Target, a bacterial GatB/YqeY domain-containing protein: MSLQSKISEDVKNALRNQEKLKLSVLRMLLASIKNRIIELKNKELPDEQIVAVIGSEIKKRRDAVYEFEKVGRQDAADAEKDEISILMDYMPAQLTEDQIISLIDNTISELSIESIKDLGKLMKSLMPKTRGKADGALVSKLVRKKLDNL

Starting design, a 73-residue minibinder: MEELRRELRRAYREARRDPEVREILGKSGYFKQRFQVLIADESDSEFVADDLRSLISDLEFLLEKARERRRRR

The predicted pose of the binder on its target:
């Protein structure tokens, strides 16, 4: 079963089971998927593209959390975190911080990285290994921390 | 349902006129997407009505806080 088909089935189940938040989140996700399908002139998206759309939806909500917390609206921020949690169920298994650090260390060794001057080279090699599996901001933070301690 | 959609359009327009709230709306595509999806949804279910009310409330709150901050200066 494709990821797009699973999401479509889950919309029907959310409506049947009166899962208000999940239905709201998945309707928005389907709208984003539909827009992407129109751009590519396809009837369906491959799972990799669905994951990319979900990642964008998560980022938008993370940005919203930050803005709501900044203005003291923690209830709204928590609601957005709940929406992120729903979307994460459709993402591939996420790398733990320790796994990201190990990946960075291995890549530094593999490429013989010696200084911050090689930041771009390191990030270019890491990007395909972390896409969809880790928050890009977290990866960048950990990379900079590692290179600063060389 | 048409009254809620009219109210949402008004709230969204008013929020975009405020420079501080417009900046918040612009940093995230989230509010624009919520607005577009809800305005286009023609169903009359209570789930859609609740979503409309929620977005209206969020926009009004952001606007109120921006105006309050300027007065407190």
């Amino acid at each position: 079963m494709s990821l797009q088909s699973k999401i479509s089935e889950d919309v029907k189940n959310a409506l049947r089971n009166q899962e208000k938040l999940k239905l709201s989140v998945l309707r928005m996700l389907l709208a984003s998927i539909k827009n992407r399908i129109i751009e590519l002139k396809n009837k369906e998206l491959p799972d990799e593209q669905i994951v990319a759309v979900i990642g964008s939806e998560i980022k938008k909500r993370r940005d919203a959390v930050y803005e709501f917390e900044k203005v003291g609206r923690q209830d709204a921020a928590d609601a957005e975190k709940d929406e992120i949690s729903i979307l994460m169920d459709y993402m591939p298994a996420q790398l733990t911080e320790d796994q990201i650090i190990s990946l960075i260390d291995n890549t530094i060794s593999e490429l013989s990285i010696e200084s911050i001057k090689d930041l771009g080279k390191l990030m270019k090699s890491l990007m395909p290994k972390t896409r969809g599996k880790a928050d890009g901001a977290l990866v960048s933070k950990l990379v900079r921390k590692k290179l600063d301690n060389l | 349902m048409e009254e809620l959609r009219r109210e949402l359009r008004r709230a969204y327009r008013e929020a975009r006129r405020d420079p501080e709230v417009r900046e918040i709306l612009g940093k995230s595509g989230y509010f624009k997407q919520r607005f577009q999806v809800l305005i286009a949804d023609e169903s009359d279910s209570e789930f859609v009505a609740d979503d409309l009310r929620s977005l209206i409330s969020d926009l009004e709150f952001l606007l109120e806080k921006a105006r309050e901050r300027r007065r407190r200066r």

The site was a mostly helical surface of the target, formed by residues from Leu15 to Ser32 and from Glu57 to Glu83. It mixed hydrophobic side chains with many charged ones. All structures and outcomes described here were computed, and none was measured.

The first mutant carried p.Ser45Asp, in a binder loop. Ser45 had no assignable contacts, because the starting design could not be placed reliably on the target. The mutant ranked better and became the best design so far. Asp45 formed a salt bridge with target Arg27, and this charge pair probably helped settle the binder in one orientation.

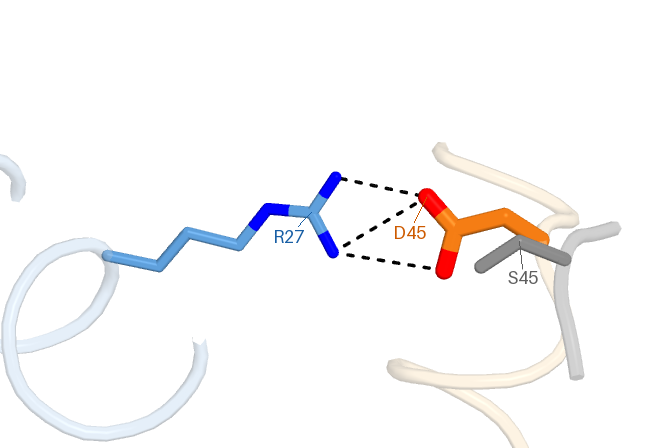
Binder p.Ser45Asp beside target Arg27, with the old side chain in gray, the new one in orange and the target residue in blue. Here and below, any dashes link polar atoms that lie close in one sampled model; some don't hold up in repeat predictions, and the text doesn't count them.

In binder helix 4, p.Val48Ala shortened a side chain that only grazed target Arg27. Computed binding went up, and the substitution was kept. Ala48 made similarly faint contact, but binder Val37 now packed against target Met28. The smaller residue may have let the neighboring surfaces fit more closely.

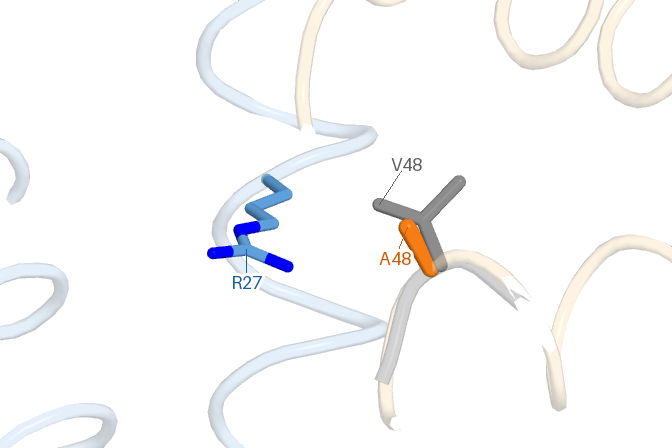
Binder p.Val48Ala with target Arg27.

Next, p.Phe47Tyr added a hydroxyl to a helix 4 ring that lay against target Leu15, Gln18, Lys20 and Leu23. The ranking was about the same as for the best design so far, and Phe47 stayed. Tyr47 touched the same residues, while binder Gln33 gained a hydrogen bond to target Lys60. The ring seemed to supply the useful packing with or without the hydroxyl.

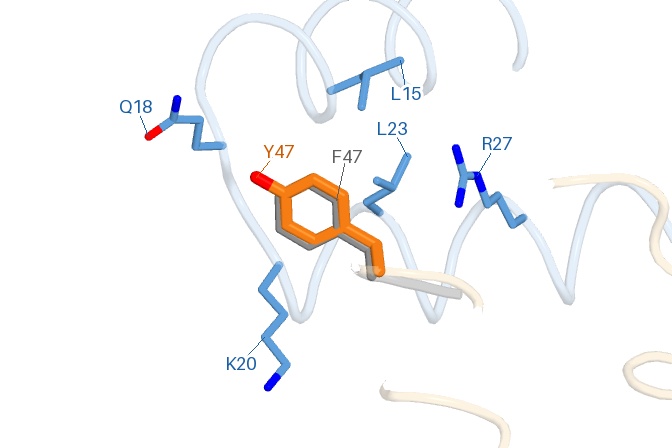
Binder p.Phe47Tyr among target Leu15, Gln18, Lys20, Leu23 and Arg27.

The substitution p.Asp58Glu lengthened a helix 4 acid that rested on target Phe68 and formed a salt bridge with target Arg73. It was predicted to weaken binding and was dropped. Glu58 still touched Phe68, but lost the bridge and lay near target Glu80. Trading attraction for repulsion probably explained the decline, which came even though binder Gln33 again gained its bond to target Lys60.

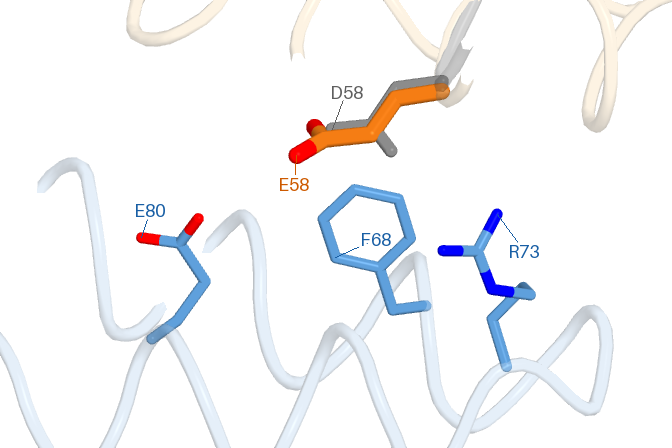
Binder p.Asp58Glu with target Phe68, Arg73 and Glu80.

In helix 3, p.Tyr30Ile replaced a ring that touched target Met28, Lys60, Arg61, Ala64 and Glu80 and hydrogen-bonded to that glutamate. This mutant ranked better and was carried forward. Ile30 touched only Lys60 and Arg61. However, binder Ser28 now met target Ala64 and hydrogen-bonded to the backbone of target Lys60, and binder Gln33 also bonded to that lysine. Despite its own contacts, the bulky tyrosine may have held its neighbors away from the target.

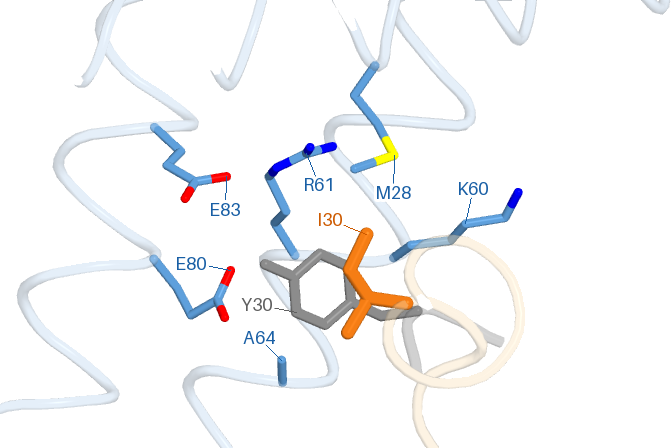
Binder p.Tyr30Ile among target Met28, Lys60, Arg61, Ala64, Glu80 and Glu83.

With p.Asp50Ser, helix 4 gave up an acid that formed a salt bridge with target Lys20. Computed binding hardly moved, so Asp50 was retained. Ser50 hydrogen-bonded to the same lysine, suggesting that a negative charge was dispensable here.

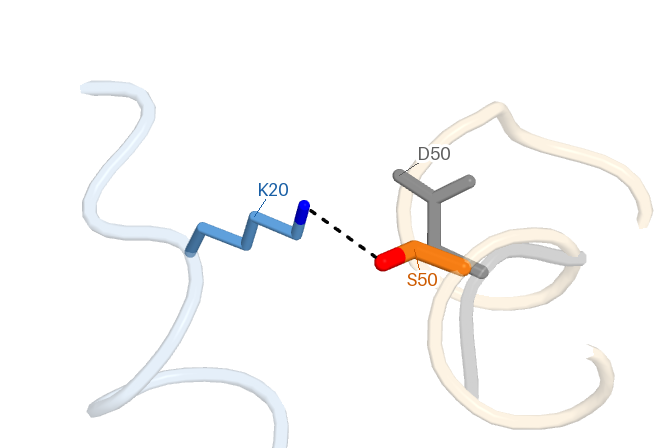
Binder p.Asp50Ser beside target Lys20.

The next mutant, p.Arg34His, altered a helix 3 arginine that lay against target Met28, near the like charge of target Arg61, and formed salt bridges with target Glu80 and Glu83. It ranked far worse and was discarded. The binder no longer had a dependable placement. Histidine, shorter and mostly neutral, probably could not replace arginine at the acidic patch.

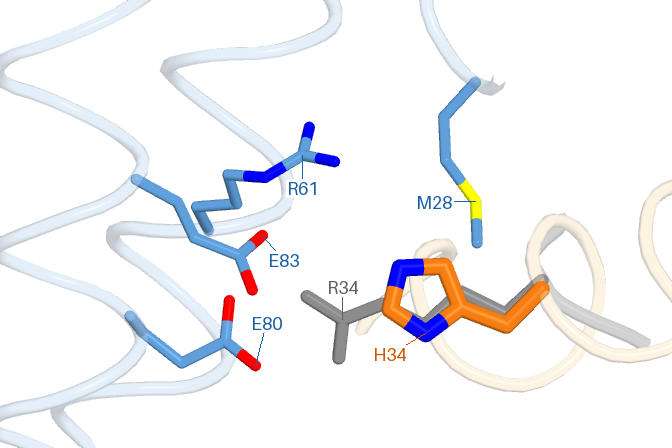
Binder p.Arg34His with target Met28, Arg61, Glu80 and Glu83.

At the same position, p.Arg34Ser put a small polar residue in place of the arginine that reached target Met28, Glu80 and Glu83. This was predicted to destabilize the complex greatly, and Arg34 stayed. The binding orientation was again uncertain. Both replacements pointed to a need for reach and positive charge, even with target Arg61 nearby.

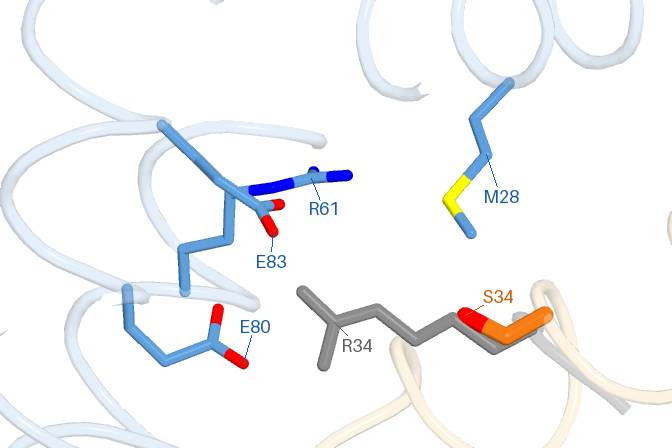
Binder p.Arg34Ser with target Met28, Arg61, Glu80 and Glu83.

One residue earlier, p.Gln33Leu removed an amide that touched target Met28 and hydrogen-bonded to target Ser32, Glu57 and Lys60. Computed binding fell sharply, and the mutant was set aside. No reliable arrangement of the complex emerged. Leucine is similar in size to glutamine, but its side chain cannot hydrogen-bond, so it probably left those polar groups without a partner.

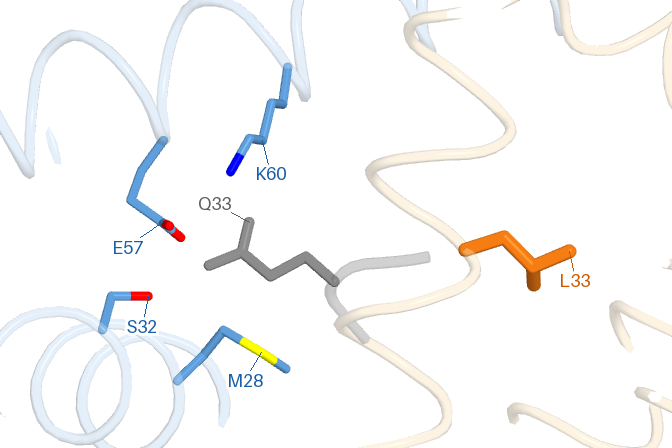
The p.Gln33Leu mutant laid onto the earlier design's pose, with target Met28, Ser32, Glu57 and Lys60.

Also in helix 3, p.Phe31Tyr modified a ring that leaned on target Phe68. The substitution was predicted to be very harmful and was not kept. Tyr31 still met Phe68, but binder Ser28 lost its packing against target Ala64. The hydroxyl may have crowded a snug region or been costly to bury, although the small change in contacts did not fully explain so large an effect.

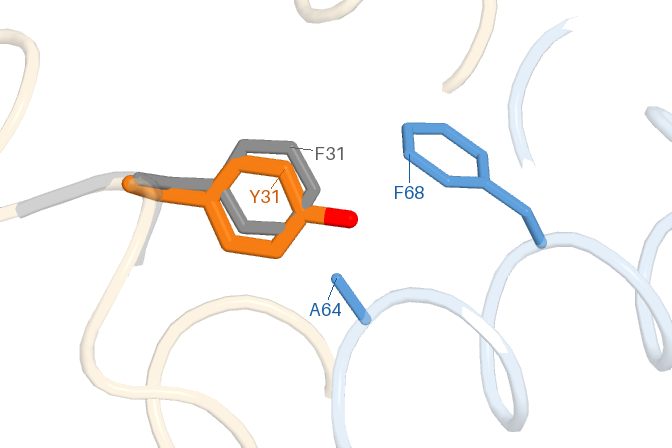
Binder p.Phe31Tyr beside target Ala64 and Phe68.

A double mutant combined p.Lys27Glu in helix 2 with p.Ala48Met in helix 4. Binder Lys27 had rested on target Glu67, near the like charge of target Lys70, and binder Ala48 had just brushed target Arg27. The pair ranked far worse, and neither was retained. Glu27 made no lasting target contact, while Met48 packed against target Arg27. Binder Ser28 and Gln33 lost their hydrogen bonds to target Lys60, and Ser28 also left target Asp63. Repulsion from Glu67, bulk at binder position 48, or both could have been responsible.

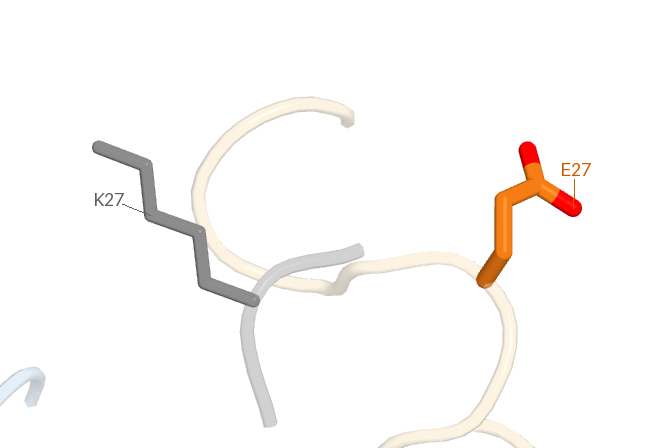
Binder p.Lys27Glu, with the old binder laid onto the new pose and no target residue near enough to draw.

In helix 4, p.Asp51Gln exchanged an acid that hydrogen-bonded to target Ser24 for a longer, neutral amide. It was predicted to weaken binding severely and was dropped. Gln51 kept the hydrogen bond and also packed against Ser24, so the contacts did not explain the loss. Aspartate's charge or compactness may have mattered.

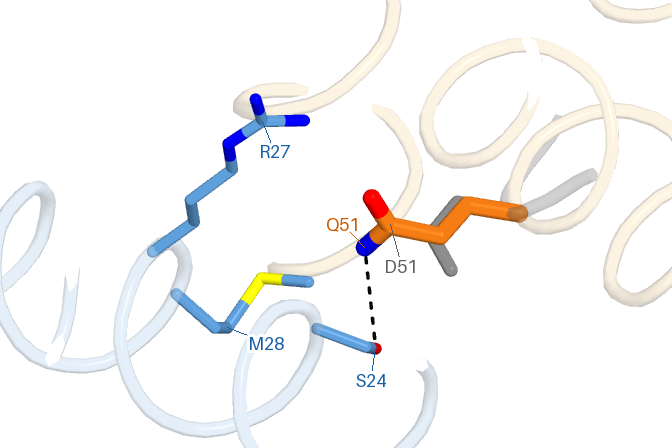
Binder p.Asp51Gln with target Ser24, Arg27 and Met28.

Farther along that helix, p.Phe61Trp enlarged a ring that sat against target Val71 and Arg73. The change was predicted to be harmless but brought no gain, so Phe61 remained. Trp61 had the same partners, while binder Ile24 lost contact with target Glu67. The position appeared to have room for a larger ring.

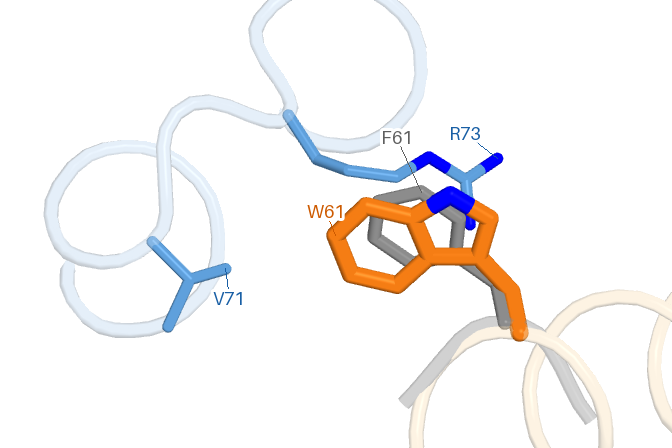
Binder p.Phe61Trp beside target Val71 and Arg73.

The substitution p.Gln33Gly removed the side chain that touched target Met28 and bonded to target Ser32, Glu57 and Lys60. Computed binding went down, and Gln33 was kept. Gly33 had no consistent contact with the target. The loss was milder than with leucine, perhaps because a gap among polar groups cost less than a hydrophobic side chain there.

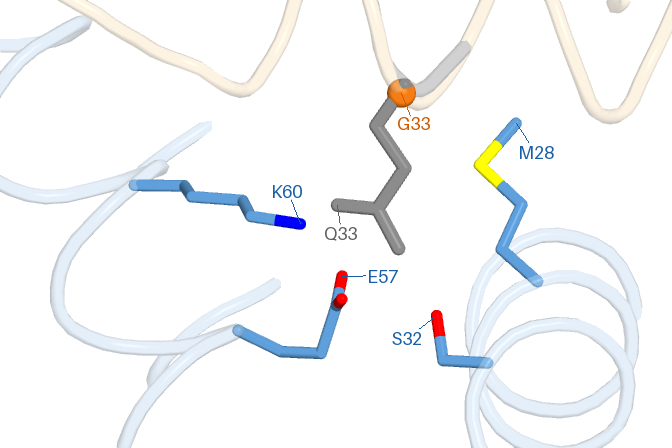
Binder p.Gln33Gly with target Met28, Ser32, Glu57 and Lys60.

With p.Asp51Ile, a branched hydrophobic residue replaced the binder's hydrogen-bond partner for target Ser24. The mutant ranked far worse than the best design so far and was discarded. Ile51 touched Ser24 without bonding to it. Since glutamine had kept the bond and also fared badly, the likelier shared cause was the loss of a short, negatively charged side chain.

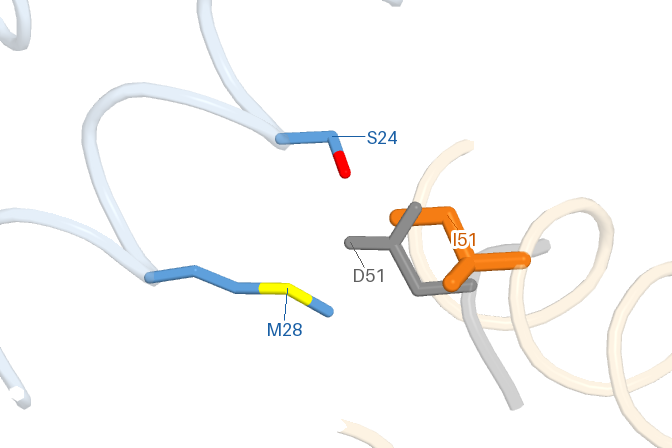
Binder p.Asp51Ile beside target Ser24 and Met28.

At the neighboring position, p.Asp50Trp put a large aromatic residue in place of the acid paired with target Lys20. Computed binding was essentially unchanged, and the substitution was not adopted. Trp50 lay against target Lys20 and Leu21. As with serine, a different contact may have made up for the salt bridge, or the position may simply have contributed little.

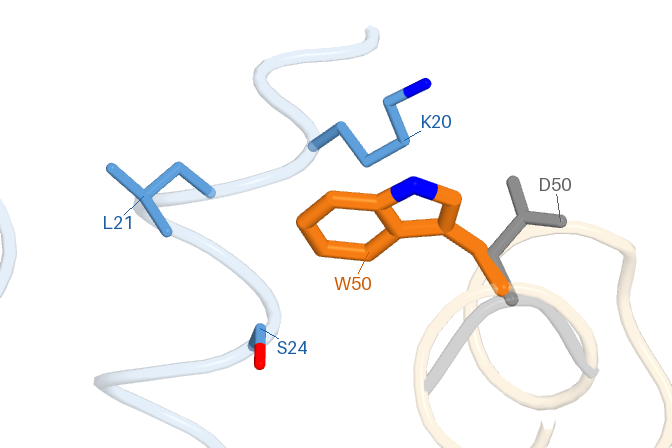
Binder p.Asp50Trp with target Lys20, Leu21 and Ser24.

The mutant p.Phe61Met swapped the ring resting on target Val71 and Arg73 for a flexible hydrophobic chain. It ranked about level, leaving the best design so far unchanged. Met61 touched target Phe68 and Arg73, which also gained contacts from binder Leu62 and Lys65, respectively. Binder Asp58 lost its salt bridge to Arg73, a loss that the new packing may have offset.

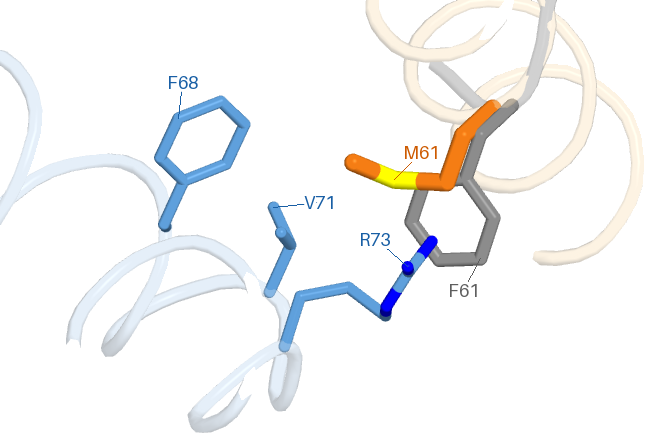
Binder p.Phe61Met with target Phe68, Val71 and Arg73.

Another double mutant joined p.Lys27Arg in helix 2 with p.Leu62Phe in helix 4. Binder Lys27 had touched target Glu67 near target Lys70, and binder Leu62 had only skimmed target Phe68 and Val71. Together they were predicted to stabilize the complex, and both were kept. Binder Arg27 added a salt bridge to Glu67 while remaining near Lys70, and binder Phe62 packed against Phe68. Binder Phe31 also gained contact with target Ala64. The charge pair and the aromatic packing were both plausible causes, but neither substitution was tried alone.

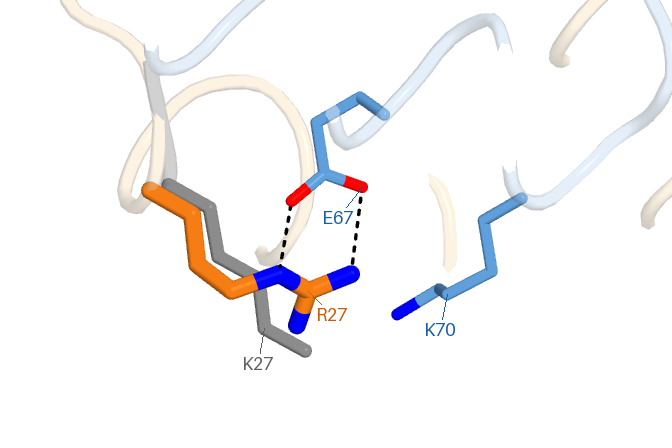
Binder p.Lys27Arg beside target Glu67 and Lys70.

That mutant was the best design overall, carrying p.Lys27Arg, p.Tyr30Ile, p.Ser45Asp, p.Val48Ala and p.Leu62Phe. It ranked far better than the start and had a confidently predicted interface.

Final design: MEELRRELRRAYREARRDPEVREILGRSGIFKQRFQVLIADESDDEFAADDLRSLISDLEFFLEKARERRRRR

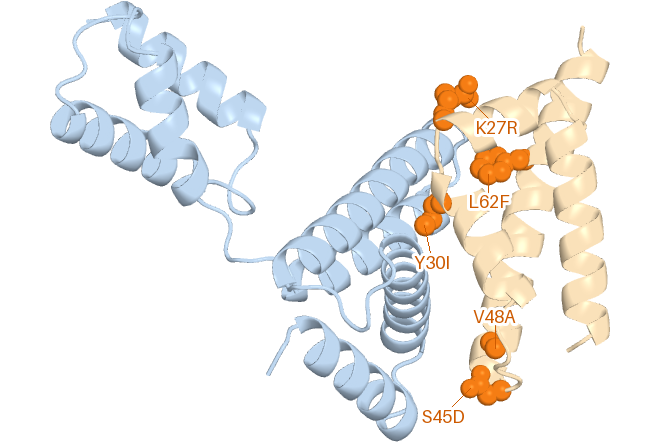
The whole final complex, with the target in pale blue, the binder in pale orange and side chains that differ from the start as orange spheres.

The predictions favored a binder that met this target mainly through helices 3 and 4, with closely matched polar side chains. Binder position 34 called for a long cation facing target Glu80 and Glu83, and position 33 for an amide bonding to target Ser32, Glu57 and Lys60. Short acids were favored at binder positions 45, 51 and 58, opposite target Arg27, Ser24 and Arg73, respectively.

For packing, the predictions preferred isoleucine to tyrosine at binder position 30 and alanine to valine at 48, apparently letting binder Ser28 and Val37 reach the target. Target Phe68 was best served by phenylalanine at binder position 31. Another phenylalanine at 62 was favored jointly with an arginine at 27 facing target Glu67. Other binder positions were more forgiving: 47 accepted phenylalanine or tyrosine, 61 took large hydrophobic residues of different shapes, and 50 tolerated both serine and tryptophan.

The binder changes to avoid, according to the predictions, were replacing Arg34, Gln33 or Asp51, lengthening Asp58, adding a hydroxyl to Phe31, and combining an acid at 27 with a bulky residue at 48.